Side-chain swaps in a minibinder against a Triparma SWIM-type domain-containing protein

The starting design was a 73-residue minibinder that sat against the target with its first two helices and the loop between them.

Target sequence: MSSPCPPIPSSPLSLIKSYTSSPSPLPPQTYLSKISSLLPPSTLQVLDDPCSLIRYVSMESGRVCWVVKGYVVVGDWCGCKSYLHGRGEGCKHIYAKYASLGLSNLQTNPLTLHSTVEIPDLEFGQMIDRTLQKS

Starting design: SVEETRELFRNPHLPPRLLAMAVIIHMKALMEDVRRSGGPGNMSPDQREILALIMKNMRVLEAEREKARRANQ

Structure prediction before any mutation:
């Protein structure tokens, strides 16, 4: 039996990942209630604009990155100042990515919440390189 | 639950597209539940409250769409 002391409380990032990627998917009504109560108003507003979220897929390798309100998001990393100067706890762009995925995966979802664009591997790599430079 | 549904539709920060999604998701679920319970004559008080929340918010969404159409003209 491990230590009785619970670990630190779940972060908003870990909670939204859990709701989105659970092996037992939440019912759509429950998922929507969970994310609407978890996410701050600024993140909910990002989801209301379909032009705010673009998913890029590299054609040859299948790598994925997102652009959310002009900021590149790869996995749990974001190019925005809030993330880069914080301790990696997440940001509204990362939260919006996960919520967009979770809402889009609901079997009854009638709305398009992001676009998907396929680009060649070379173009994908250039996008990542530009983001990593502080130009 | 009825309480969770109430809290969702009462969220003042729920933007129009997410509200539309909430309305559609809840209407589909309600229609399936009503079908399973033998039709609309057998609706429980909780189901009637959910329907009322849905109908109220459908009117809100129609008003928002009309306002948006006029702003684009």
């Amino acid at each position: 039996m491990s230590s009785p002391c619970p670990p630190i409380p779940s972060s908003p990032l870990s909670l939204i990942k859990s709701y989105t990627s659970s092996p037992s998917p939440l019912p759509p009504q429950t998922y929507l209630s969970k994310i609407s109560s978890l996410l701050p108003p600024s993140t909910l507003q990002v989801l209301d604009d379909p032009c705010s979220l673009i998913r890029y897929v590299s054609m040859e390798s299948g790598r994925v990155c997102w652009v959310v309100k002009g900021y590149v998001v790869v996995g749990d990393w974001c190019g925005c100042k809030s993330y880069l100067h914080g301790r990696g706890e997440g940001c509204k762009h990362i939260y919006a990515k996960y919520a967009s995925l979770g809402l889009s995966n609901l079997q009854t979802n009638p709305l398009t919440l992001h676009s998907t664009v396929e680009i060649p591997d070379l173009e994908f790599g250039q996008m990542i390189d530009r983001t990593l430079q502080k130009s | 639950s009825v309480e969770e549904t109430r809290e969702l539709f009462r969220n003042p920060h729920l933007p129009p597209r997410l509200l539309a999604m909430a309305v559609i998701i809840h209407m589909k679920a309600l229609m399936e539940d009503v079908r399973r319970s033998g039709g609309p004559g057998n609706m429980s008080p909780d189901q009637r409250e959910i329907l009322a929340l849905i109908m109220k918010n459908m009117r809100v969404l129609e008003a928002e769409r009309e306002k948006a159409r006029r702003a684009n003209q």

The binder's second helix supplied most of the contacts, running from target D48 and P50, past L47, L103 and the loop at T108–L113, to P28 and Q29. Its first helix reached target L32, and the connecting loop lay over target P41, L44 and Q45. All structures were computed rather than measured, and every effect came from comparing one modelled interface with another.

The first design combined I25F and A29L in the second helix, where I25 had touched target P28 and Q29, and A29 only Q29. The pair was predicted to impair binding. No reliable placement emerged, perhaps because two enlarged neighbours crowded each other, and neither swap could be blamed individually.

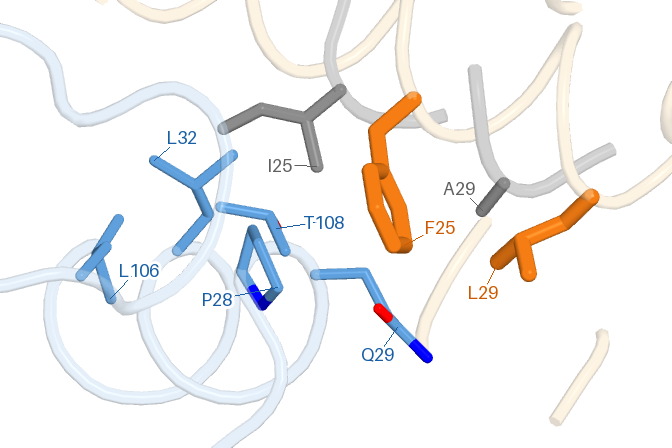
I25F and A29L near target P28, Q29, L32, L106 and T108, with old side chains gray, new ones orange and target residues blue. Dashes in these pictures mark polar contacts in a single prediction; a bond that most other predictions lack is treated as absent in the text.

A29F was then made alone, replacing the methyl group beside target Q29. It was predicted to boost binding and became the best design so far. The ring reached target P28 and T108 as well as Q29, while binder I25 shifted from target Q29 to L32. Phenylalanine probably covered surface that alanine had left open.

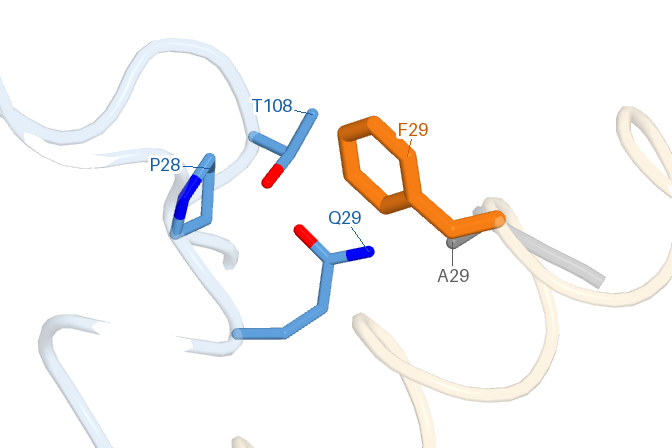
A29F with target P28, Q29 and T108.

E7M replaced a first-helix glutamate that had no stable contact with the target. Predicted binding was essentially unchanged, and the swap was set aside. The methionine found no lasting partner either.

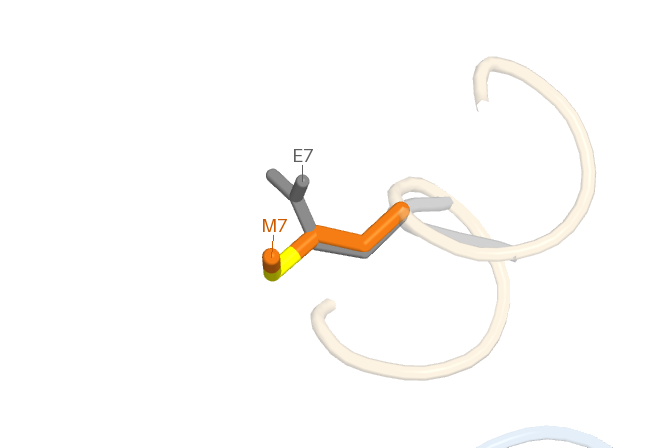
E7M, with no target residue near enough to draw.

The next design paired E7M with L8V, shortening a leucine that rested on target L32. Together they were predicted to improve binding, and both were carried forward. V8 touched target L32 and S33, while M7 lay against S37 and hydrogen-bonded through its backbone to S36. Binder E4 also gained a hydrogen bond to target T30. Since E7M alone had been neutral, the smaller valine may have let the helix settle closer, although L8V was never tested separately.

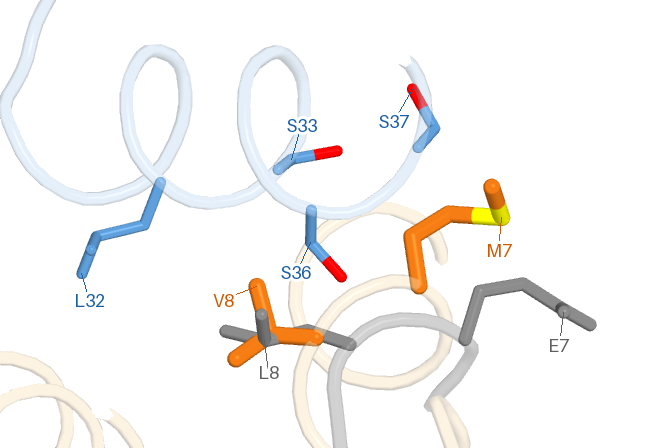
L8V and E7M with target L32, S33, S36 and S37.

I25S put a small polar residue in place of the isoleucine now lying against target L32 and T108. Binding was predicted to diminish sharply. S25 made a backbone hydrogen bond to target Q29 but gave up the isoleucine's packing, and binder F29 lost target P28. The new bond apparently could not replace the nonpolar bulk.

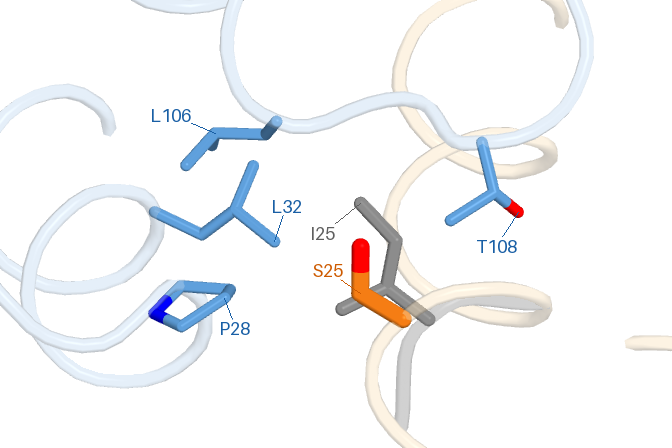
I25S with target P28, L32, L106 and T108.

E4F and P15Y introduced aromatic rings at separate sites. E4 had hydrogen-bonded to target T30 and touched S33, while P15, in the loop, had rested on target L44, Q45 and D48. This design was predicted to impair binding severely and could not be placed with confidence. Either ring may have been too large for its site.

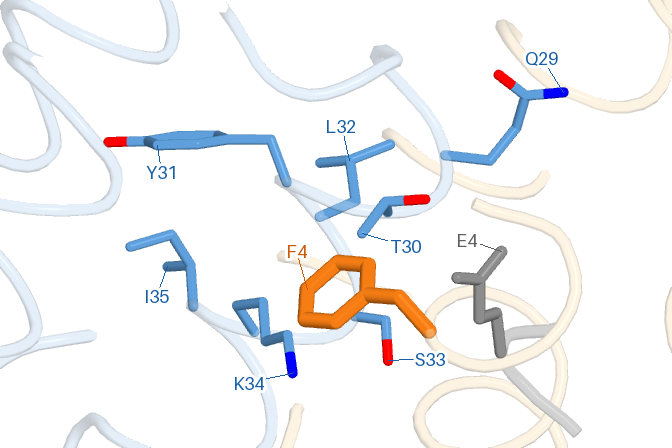
E4F, overlaid on the earlier design's pose, with target residues Q29 through I35.

R17P altered a residue near the start of the second helix that touched target D48 and P50, hydrogen-bonding through its own backbone to D48 and also to the backbone of T112. A large loss of binding was predicted, with no dependable pose. Proline has neither a backbone NH nor a long polar side chain, so it probably could make neither bond.

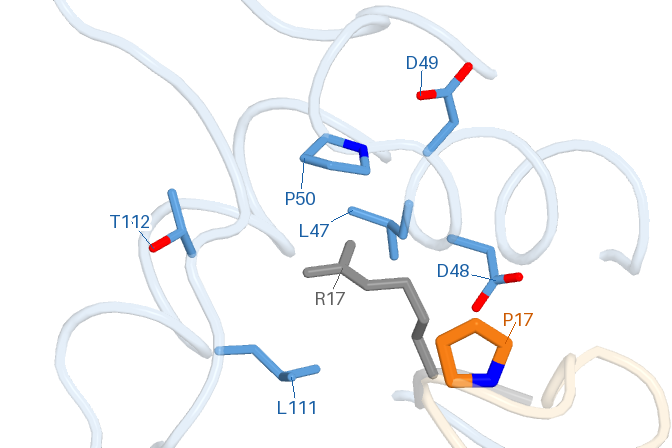
R17P, overlaid on the earlier design's pose, with target L47–P50, L111 and T112.

L18K placed a charge at the adjacent position, where leucine lay against target L47 and made a backbone hydrogen bond to D48. It was predicted to diminish binding greatly. The binder's position became uncertain, plausibly because lysine is costly to bury among the target's leucines.

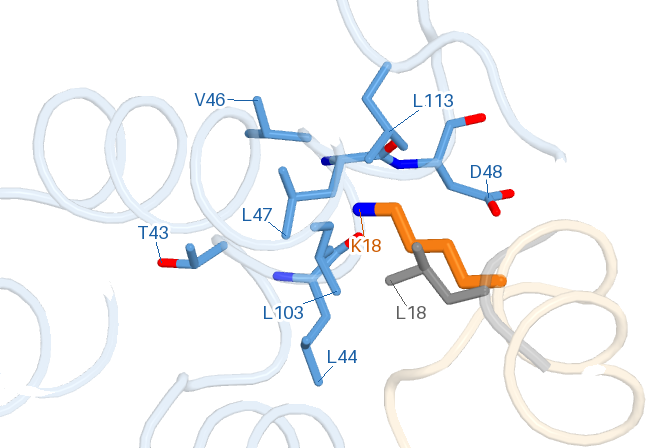
L18K, overlaid on the earlier design's pose, near target L44, L47, D48, L103 and L113.

L18F revisited that leucine beside target L47, together with F29Q, which removed the ring on target P28 and Q29. The combination left predicted binding about level and was not kept. F18 reached target L32, I35, S36, L44 and L103, whereas the new glutamine touched only target Q29, and binder M7 and N11 lost their hydrogen bonds to target S36. Gains and losses may have cancelled.

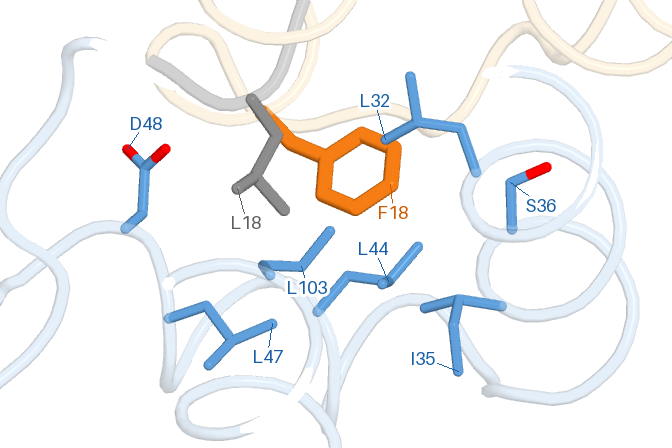
L18F among target L32, I35, S36, L44, L47, D48 and L103.

E4P removed the glutamate that touched target T30 and S33 and hydrogen-bonded to T30. The swap was predicted to impair binding. Proline met only target Q29, and the bonds from binder M7 and N11 to target S36 disappeared too, suggesting that a polar contact here helped seat the first helix.

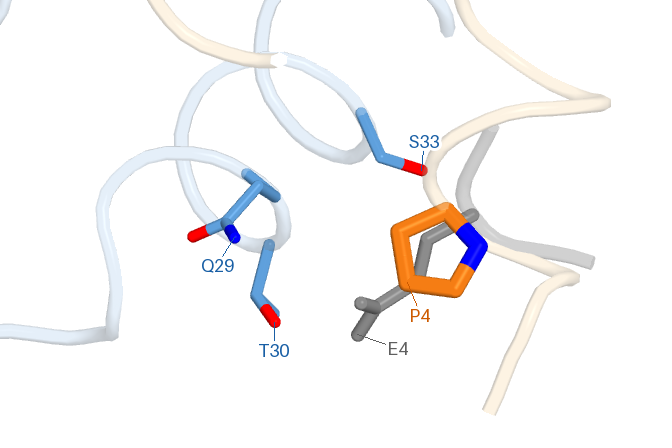
E4P with target Q29, T30 and S33.

P15S exchanged the loop proline over target L44, Q45 and D48 for serine. Predicted binding diminished. Serine hydrogen-bonded to target D48 but left L44 and Q45, and binder R17 lost its backbone bond to D48. The proline probably both covered nonpolar surface and held the turn in shape.

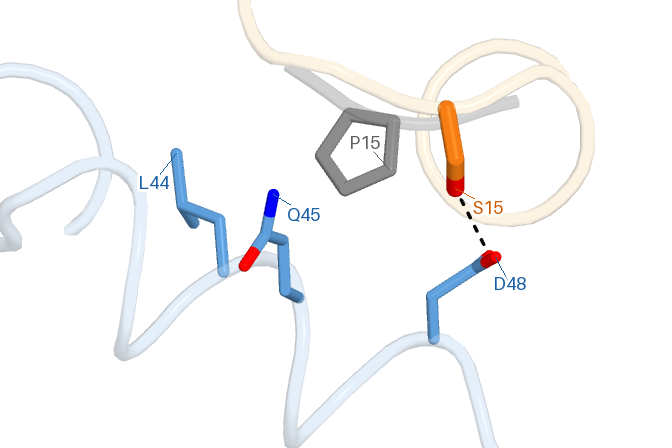
P15S with target L44, Q45 and D48.

R17Q and I25T together changed the arginine at target D48, P50 and T112 and the isoleucine at target L32 and T108. They were predicted to impair binding heavily, and no trustworthy pose remained. Both positions had been sensitive alone, so the shorter, uncharged glutamine, the more polar threonine, or both could have been responsible.

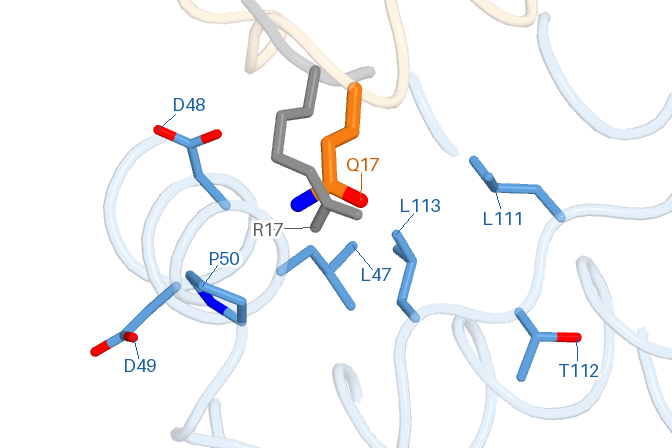
R17Q near target L47–P50 and L111–L113.

P16R replaced a proline that only grazed target D48. It made no appreciable difference to predicted binding and was not adopted. Despite its opposite charge, arginine also merely brushed D48, probably because this position faced away from the interface.

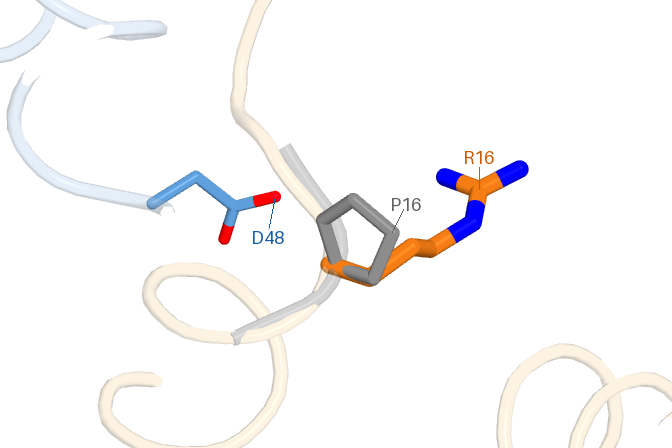
P16R with target D48.

H26F changed a second-helix histidine that rested on target Q29. This swap was predicted to boost binding, giving a new best design so far. Phenylalanine kept that contact and added target L32, while binder M21 regained target L113. A wholly nonpolar ring likely suited the leucine better than histidine had.

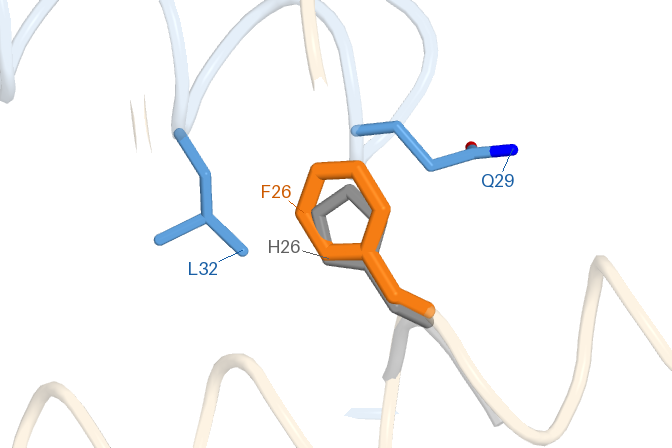
H26F with target Q29 and L32.

E4D shortened the acid at target T30 and S33, and the accompanying I24M replaced an isoleucine on target P110. Predicted binding held roughly steady, so neither was retained. D4 hydrogen-bonded to both T30 and S33, while M24 had no persistent contact. Either both changes were minor or one offset the other.

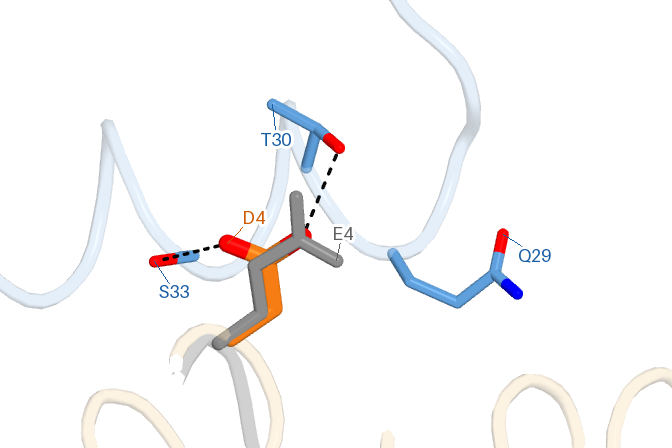
E4D with target Q29, T30 and S33.

M7K was combined with F26A. The methionine had touched target S33 and S37 and bonded through its backbone to S36, and the phenylalanine had covered target Q29 and L32. The design was predicted to diminish binding substantially. K7 scarcely reached S33, A26 made no steady contact, and binder N11 lost a hydrogen bond to S36. Packing was lost at both sites, so their shares were unclear.

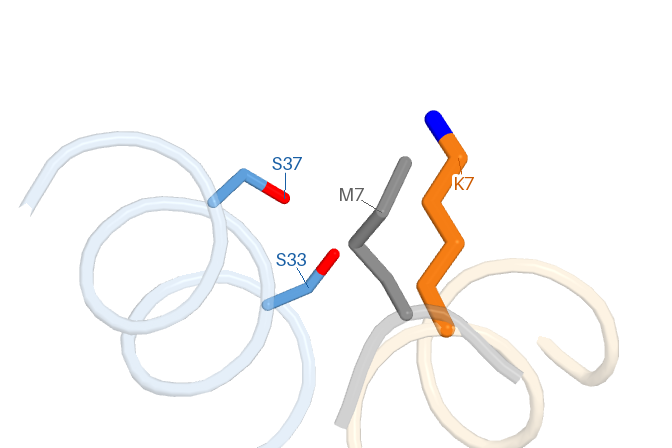
M7K with target S33 and S37.

N11S and F26I changed the loop asparagine that hydrogen-bonded to target S36 and the ring on target Q29 and L32. Binding was predicted to be strongly impaired. S11 hardly met S36, I26 kept only L32, and binder M7 lost its contacts with target S33, S36 and S37. Serine may have been too short to anchor the loop, but the loss of the ring could also have contributed.

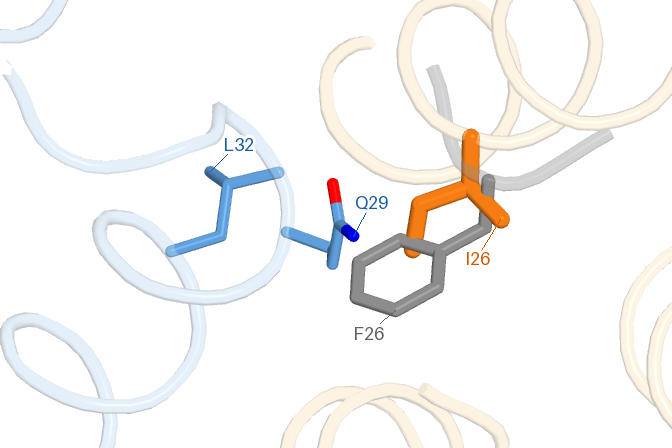
F26I with target Q29 and L32.

The best design overall carried E7M, L8V, H26F and A29F. It had a confidently modelled interface and was predicted to improve binding greatly over the start.

Final design: SVEETRMVFRNPHLPPRLLAMAVIIFMKFLMEDVRRSGGPGNMSPDQREILALIMKNMRVLEAEREKARRANQ

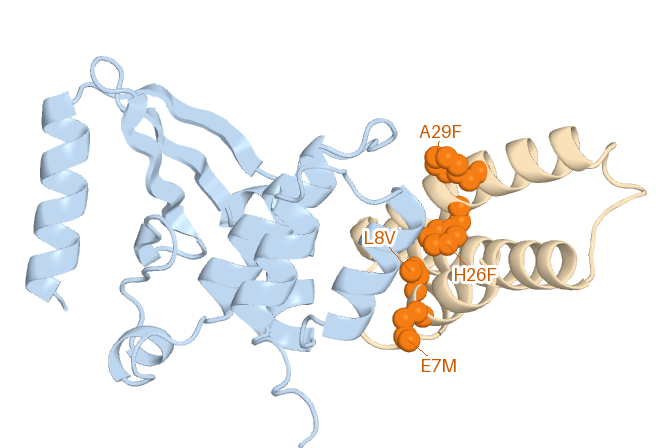
The final complex, with the target pale blue, the binder pale orange and the side chains that differ from the start as orange spheres.

Taken together, the predictions favored nonpolar cover for target P28, Q29 and L32, supplied by binder I25 and phenylalanines at 26 and 29. Along target T30–S37, they favored the pairing of M7 with a compact V8, flanked by hydrogen-bonding side chains: an acid at 4 and asparagine at 11. Around target L44–P50, they favored proline at 15, arginine with its free backbone NH at 17, and a hydrophobic residue at 18. Binder M21 lay against target L103 and the nearby loop, but was never varied, while position 16 tolerated arginine. The predictions argued against a charge at 18, proline at 4 or 17, and serine at 15 or 25, where a new hydrogen bond did not make up for lost packing.